# Design review: a minibinder for a glycerophosphodiester phosphodiesterase

The starting design was a 63-residue minibinder that laid its fourth strand alongside a strand of the target, a glycerophosphodiester phosphodiesterase from Immundisolibacter sp. All structures and binding outcomes here were computed, and none was measured experimentally.

Target sequence: MLRIAHRGASAIAPENTLLAIERAIALGAAWVEVDVQACADGLVVIHDDTLERTTDGHGPVARQTLATLRALDAGGGQRIPLPQEVLALCRGRCAVNLELKGPGVAPRLLPLLRDALAGGWPADALLCSSFDWRQLETLRSALPGLPLGVLCEQVDAATVVMSRQLEARVIACALEHADAAAVAAAHGAGCAP

Starting binder: MGKYKILGREISYDPDDPEGKIKIITYIILDLETGEVYEIDVIIDRKRNMLIIIIKKLFKLNQ

Here is the predicted structure of the unmutated complex.
Amino acid sequence: MLRIAHRGASAIAPENTLLAIERAIALGAAWVEVDVQACADGLVVIHDDTLERTTDGHGPVARQTLATLRALDAGGGQRIPLPQEVLALCRGRCAVNLELKGPGVAPRLLPLLRDALAGGWPADALLCSSFDWRQLETLRSALPGLPLGVLCEQVDAATVVMSRQLEARVIACALEHADAAAVAAAHGAGCAP
Amino acid sequence: MGKYKILGREISYDPDDPEGKIKIITYIILDLETGEVYEIDVIIDRKRNMLIIIIKKLFKLNQ
Repeated sequence: MLRIAHRGASAIAPENTLLAIERAIALGAAWVEVDVQACADGLVVIHDDTLERTTDGHGPVARQTLATLRALDAGGGQRIPLPQEVLALCRGRCAVNLELKGPGVAPRLLPLLRDALAGGWPADALLCSSFDWRQLETLRSALPGLPLGVLCEQVDAATVVMSRQLEARVIACALEHADAAAVAAAHGAGCAP
Repeated sequence: MGKYKILGREISYDPDDPEGKIKIITYIILDLETGEVYEIDVIIDRKRNMLIIIIKKLFKLNQ
């Protein structure tokens, strides 16, 4: 059974910060999940596409430079993390699910994933997930062994087809959209091409 | 169902969830075309209101 800390231990530290991740590891989390978005010139770890809820900044994340974002307070003096900082913190301690949120993440994430894998990150301790299935296709094409998670509103026939094409390790959706077709996630078992 | 056979099915609950809000249905599935055997965990997580399906390739039958 997986113990997953969503955005780190956000009940006791600011969400999506290195402190929240450190605390989740200390509490025995097997997996941490963080949200990755593209900014003007790189990648940052943050959930919302704007800055106001979790930082002292304003406006869209996508329009900001890394330098601007890294100067912000993400709560309690914590900085907005970089994905490579999360990978470094968790290596050897906890598995990581990187959720790709918004456009333009996969191309910039690939070099970081390659570096992590070449540096000895076990592939089985990494998962990349997204509602944006095109970005998952980009990752699969470049990294055949990388575990992928298909996020969806409903598990339907298109979800099953994409999950088989991607050789996905995970499919996830909200329960209010999960009906008898959720058992069809065992579709990998019944709906061979 | 198509091109697969269910070899096993088990229902379990998360031991860290005394209220029983996280239900797990585990299938062991044989793909009849390829011989691949999978474990499929269907996690009904009522604490987080999520359905999570974990797909794990176990091994391939030699026959």

Binder residues Asn49, Leu51, Ile53 and Ile55 made backbone hydrogen bonds to target Leu175, Cys173, Ile171 and Arg169, respectively, with mostly hydrophobic packing around them. Elsewhere, binder Asp16 formed a salt bridge with target Arg3. Every substitution below was made in the best binder available at that point, called the working design.

## p.Ile40Phe

Ile40, on the binder's third strand, only grazed target Ala186. Versus the working design, the p.Ile40Phe variant was predicted to be about as good a binder, and it was not kept. The ring found no lasting contact with the target.

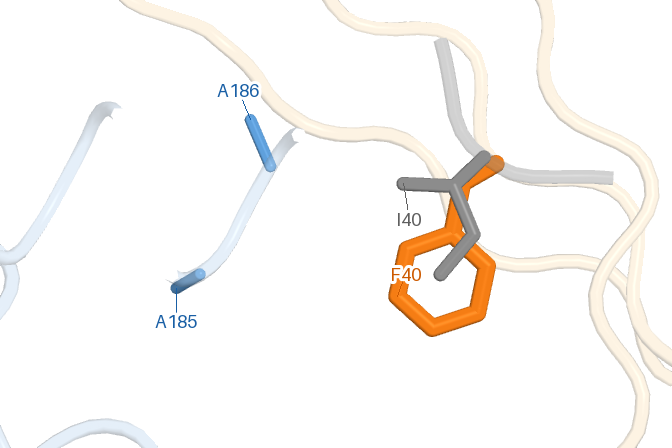
The p.Ile40Phe site, with the old side chain in gray, the new one in orange, and target Ala185 and Ala186 in blue. The close-ups each come from a single predicted structure, whose polar contacts are dashed; the text counts only contacts that most of the models share.

## p.Leu51Phe, p.Ile52Val and p.Ile53Leu

On the pairing strand, Leu51 rested against target Cys173 and Ala178, Ile52 made only glancing contact, and Ile53 lay against target Ile171. Swapping in all three substitutions was predicted to leave a far weaker binder. No reliable bound arrangement emerged, and no single substitution could be blamed.

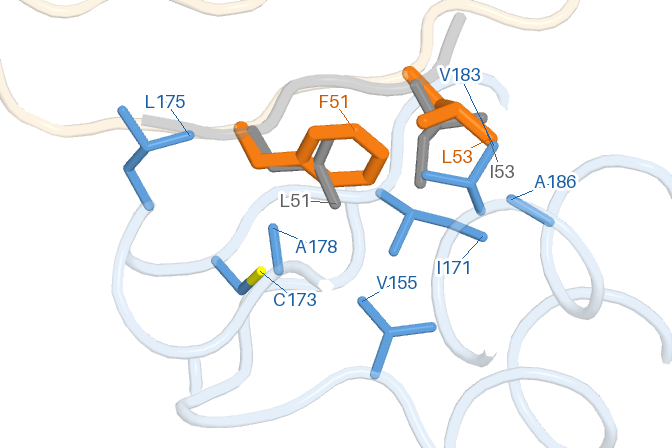
p.Leu51Phe and p.Ile53Leu beside target Ile171, Cys173, Ala178 and Ala186.

## p.Tyr38Trp

Tyr38, on the third strand, had no stable contact with the target. The binder bearing p.Tyr38Trp performed much like the working design in the predictions and was set aside. Tryptophan did not engage the target either, which probably explained the indifference.

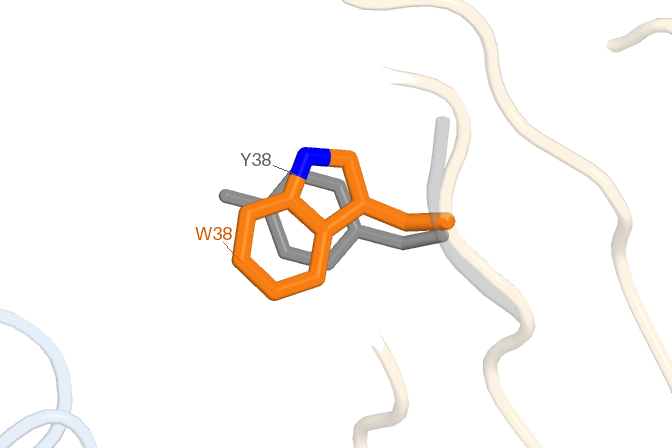
p.Tyr38Trp, with no target residue near enough to draw.

## p.Tyr4Phe, p.Tyr27Leu and p.Leu51Tyr

First-strand Tyr4 lay against target Ala189, second-strand Tyr27 brushed target Val183, and Leu51 sat on target Cys173 and Ala178. When these substitutions went in, predicted affinity fell sharply. The binder could not be placed with confidence. A bulky, polar ring may have suited the Leu51 site poorly, although its effect was not isolated.

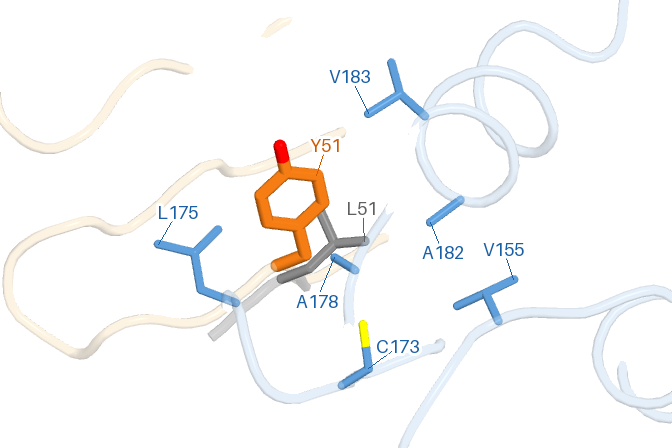
p.Leu51Tyr among target Cys173, Leu175, Ala178 and Val183.

## p.Ile55Ala

Fourth-strand Ile55 paired with the backbone of target Arg169 and leaned on target Ile171. The computed verdict on p.Ile55Ala was a severely impaired binder, with no dependable pose. Alanine can make the same backbone bonds, so the loss suggested that the pairing needed hydrophobic bulk here, or isoleucine's preference for strands.

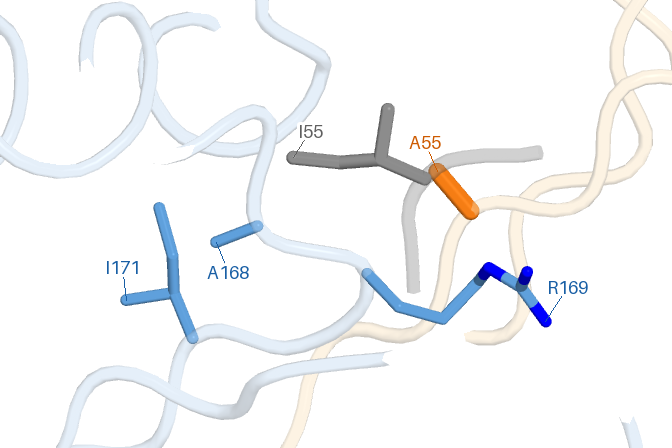
p.Ile55Ala beside target Ala168, Arg169 and Ile171.

## p.Lys3His, p.Tyr4His and p.Leu51Arg

Loop residue Lys3 had no regular partner, Tyr4 touched target Ala189, and Leu51 covered target Cys173 and Ala178. Against the working design, this variant was predicted to be much the weaker binder. Its placement was unresolved. Putting arginine's charge on a nonpolar patch was a plausible cause, but the histidines could have contributed.

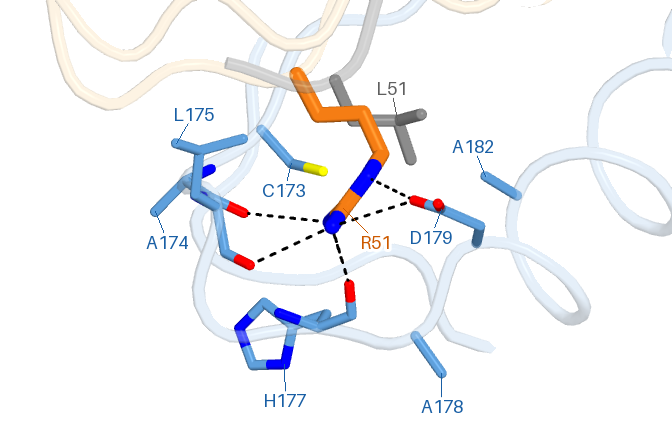
p.Leu51Arg near target Cys173, Ala178 and Asp179.

## p.Met1Ser, p.Ile29Thr and p.Ile40Phe

Neither terminal Met1 nor second-strand Ile29 held a target contact, and Ile40 just reached target Ala186. Swapping in these substitutions gave a stronger predicted binder, which became the working design.

Thr29 hydrogen-bonded to target His187, Phe40 settled against target His187 and Gly190, and Ser1 touched the target lightly. Binder Asp31 also gained a hydrogen bond to the backbone of target Ala192. Since p.Ile40Phe alone had been neutral, the gain apparently needed at least one companion substitution, perhaps to engage the helix end around target His187.

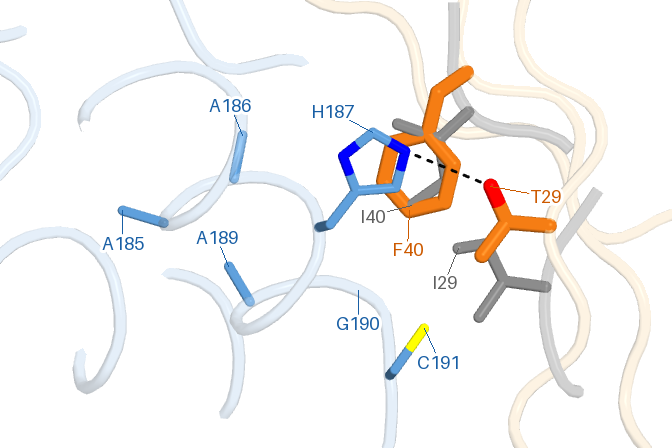
p.Ile40Phe and p.Ile29Thr near target Ala186, His187 and Gly190.

## p.Phe40Tyr

Phe40 now lay against target His187 and Gly190. With p.Phe40Tyr in the binder, predicted affinity roughly held, and phenylalanine stayed. Tyrosine added hydrogen bonds to the backbone of both residues and contact with target Ala186. These may only have repaid the cost of taking its hydroxyl out of water.

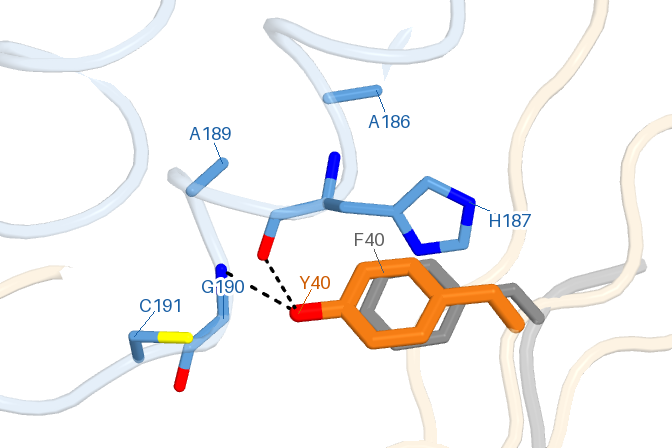
p.Phe40Tyr beside target Ala186, His187 and Gly190.

## p.Leu51Trp

Leu51 still paired with target Cys173 and nestled against it and Ala178. The modelled verdict on p.Leu51Trp was a greatly impaired binder. No trustworthy pose remained. This variant isolated position 51 and suggested that an indole was too large to fit while the strands stayed paired.

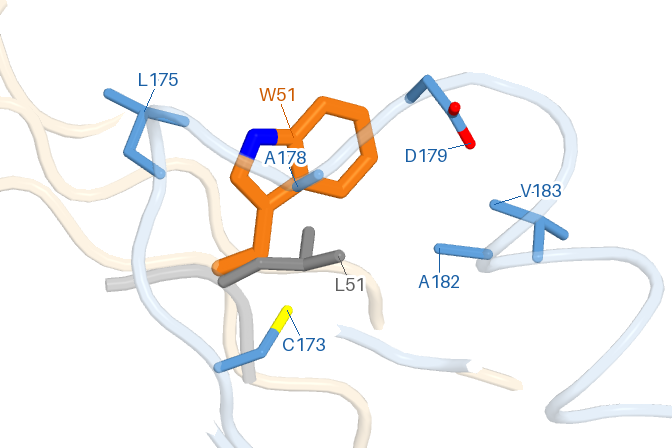
p.Leu51Trp among target Cys173, Leu175, Ala178 and Val183.

## p.Arg48Lys, p.Asn49Gly and p.Ile53Tyr

Loop residue Arg48 skimmed target Ile4 and His6, Asn49 paired with target Leu175, and Ile53 paired with target Ile171 while touching Ala186. Versus the working design, this variant was predicted to be the weaker binder.

Lys48 formed salt bridges with target Glu33 and Glu99, Tyr53 reached target His187, and both backbone pairings survived. However, the binder shifted and Thr29 lost its bond to target His187. Glycine's flexibility or tyrosine's bulk may have outweighed the new charge pairs.

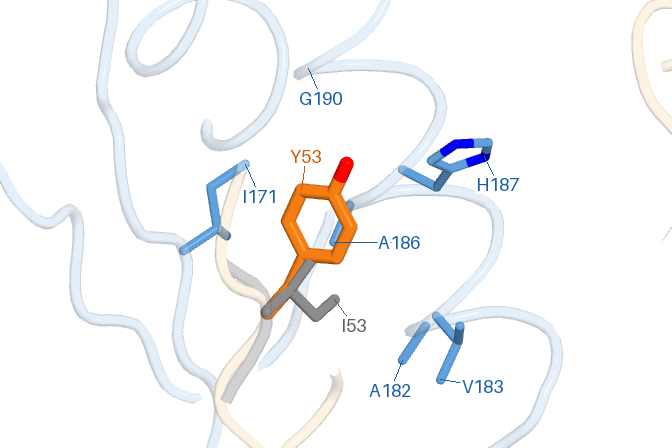
p.Ile53Tyr near target Ile171, Ala186 and His187.

## p.Gly2Pro and p.Lys56Asp

Gly2, in the opening loop, brushed target Arg164, Ala192 and Pro193, while fourth-strand Lys56 had no persistent contact. Swapping in the pair was predicted to strengthen binding, and this variant became the working design.

Asp56 formed a salt bridge with target Arg169, whereas Pro2 had no steady partner. The binder moved, and Tyr38 replaced Thr29 in hydrogen-bonding to target His187. Placing a negative charge beside the arginine was a likely benefit, though proline might also have helped by stiffening the loop.

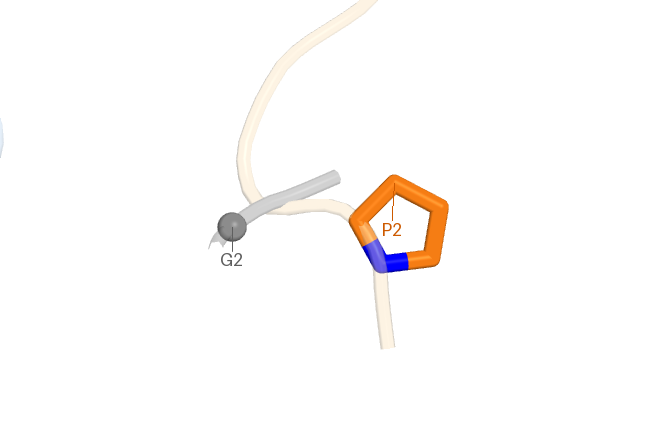
p.Gly2Pro, with the old binder laid onto the new pose and no target residue near enough to draw.

## p.Tyr38Trp in the updated working design

Tyr38 now both touched and hydrogen-bonded to target His187. The binder bearing p.Tyr38Trp underperformed the working design in the predictions. Trp38 lay against target Gly190 instead, and the pose changed. A previously neutral substitution had become costly, probably because the tyrosine now had an interaction to lose.

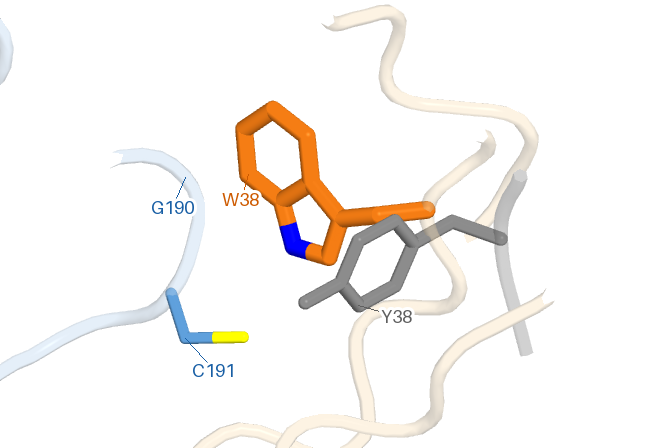
p.Tyr38Trp near target Gly190 and Cys191, with the old binder laid onto the new pose.

## p.Asp14Pro, p.Arg48Glu and p.Leu51Phe

Loop residue Asp14 grazed target Leu2 and Arg3, Arg48 formed salt bridges with target Glu33 and Glu99, and Leu51 sat on target Cys173 and Ala178. When these substitutions went in, predicted affinity fell.

Pro14 lost touch with the target, and Glu48 paired with target Arg7 instead of the glutamates. Phe51 kept its backbone bond and also reached target Leu175 and Val183, so a ring could fit here. The charge reversal, the proline or strain around that ring could each have been responsible.

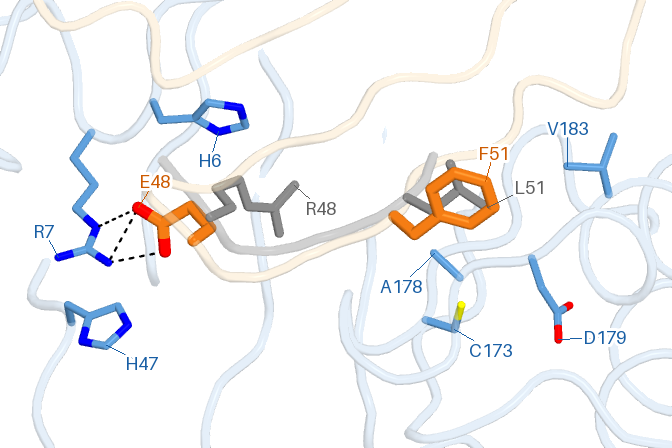
p.Leu51Phe and p.Arg48Glu with target His6, Arg7, Cys173 and Val183.

## p.Ile43Gly and p.Ile53Arg

Third-strand Ile43 rested on target Ile4, while Ile53 paired with target Ile171 and touched Ala186. The computed verdict was a badly impaired binder, with no convincing placement. Both substitutions removed hydrophobic strand residues, plausibly weakening the binder's sheet as well as its interface.

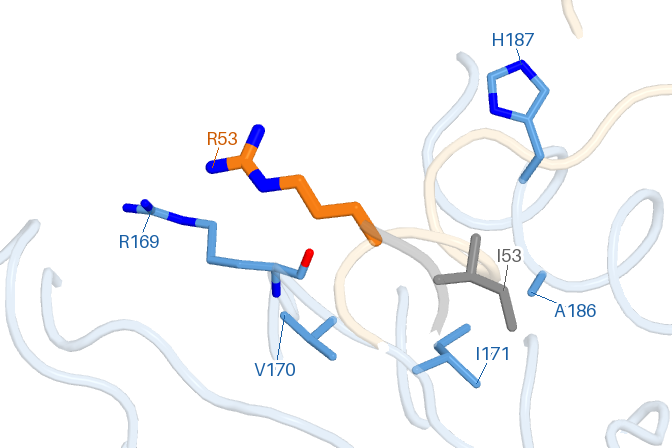
p.Ile53Arg near target Ile171, Ala186 and His187, with the variant laid onto the earlier design's pose.

## p.Asn49His

Asn49, early in the fourth strand, bonded backbone to backbone with target Leu175. Compared with the working design, the p.Asn49His variant was expected to bind more weakly. That bond persisted, but the binder shifted and Thr29 took over from Tyr38 at target His187. The local contacts did not explain the decline.

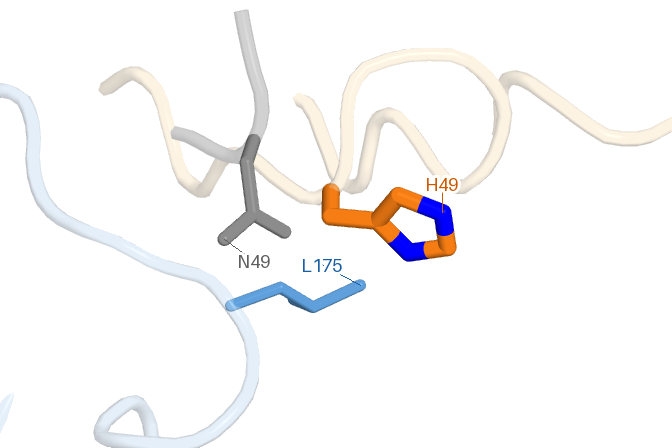
p.Asn49His beside target Leu175.

## p.Phe40Leu

Phe40 lay against target Val183 and His187. Swapping in p.Phe40Leu left a stronger predicted binder, which became the working design. Leu40 kept the His187 contact, and the binder resettled with Ile6 and Tyr27 against that histidine and Asp31 against target Cys191. Leucine's shape may have allowed a better fit along the helix. Size alone was an unlikely explanation, since isoleucine had earlier done no better than phenylalanine.

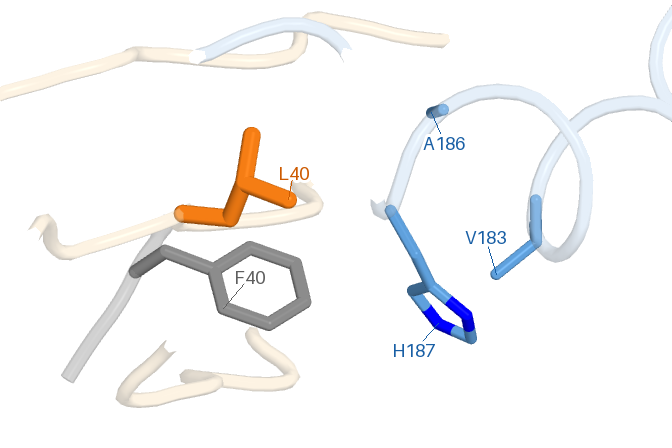
p.Phe40Leu beside target Val183, Ala186 and His187.

## p.Met50Ile

Met50, on the pairing strand, pressed against target Cys173. The binder bearing p.Met50Ile was predicted to underperform the working design. Ile50 only skimmed target Ala172 through Leu175, suggesting that a shorter, branched side chain could not match methionine's reach.

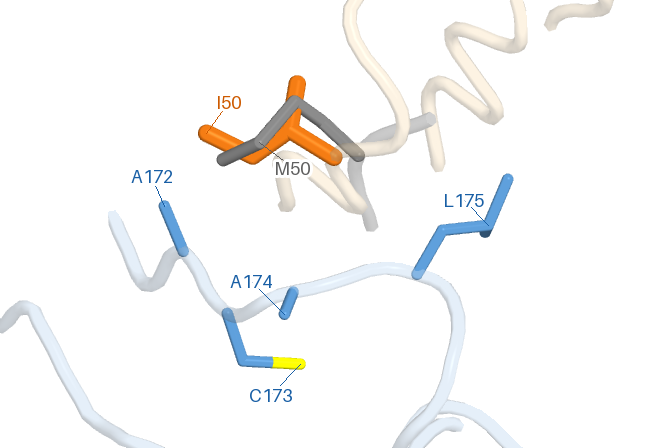
p.Met50Ile alongside target Ala172, Cys173, Ala174 and Leu175.

## The final design

The best design carried p.Met1Ser, p.Gly2Pro, p.Ile29Thr, p.Ile40Leu and p.Lys56Asp. It was predicted to bind far better than the starting design, with a confidently modelled interface.

Final binder: SPKYKILGREISYDPDDPEGKIKIITYITLDLETGEVYELDVIIDRKRNMLIIIIDKLFKLNQ

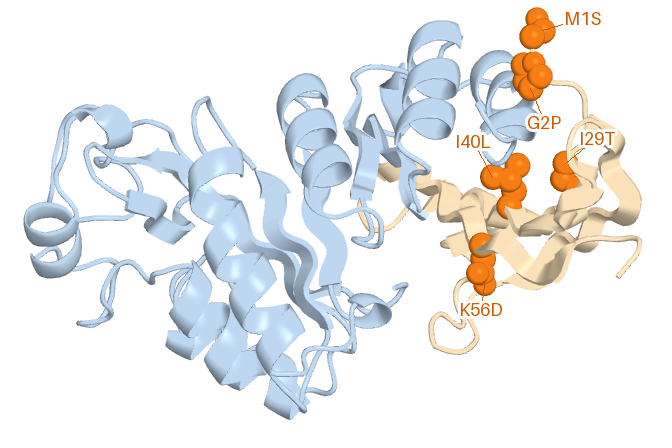
The final complex, with the target in pale blue, the binder in pale orange, and side chains that differ from the start as orange spheres.

## What the predictions favored

The predictions favored a binder strand paired with target Arg169 through Leu175 and supported by aliphatic side chains at binder positions 51, 53 and 55. Single substitutions argued for keeping Asn49, Met50, Leu51 and Ile55, and especially against tryptophan at 51 or alanine at 55. Every variant that altered Ile53 also fared worse, though always with other substitutions present.

They also favored packing around target His187, supplied in the final binder by Tyr4, Ile6, Tyr27 and Leu40. Leucine was preferred to phenylalanine at 40, and tyrosine to tryptophan at 38 once it could hydrogen-bond there. Thr29 and Asp56 arrived in successful combinations, but their polar contacts were not evident in the final complex, so their individual value remained uncertain.

Extra hydrogen bonds or salt bridges did not reliably improve predicted binding. The safest course was to refine the fit at the helix while keeping charge and large rings away from binder positions 51 and 53 and preserving hydrophobic bulk at 55.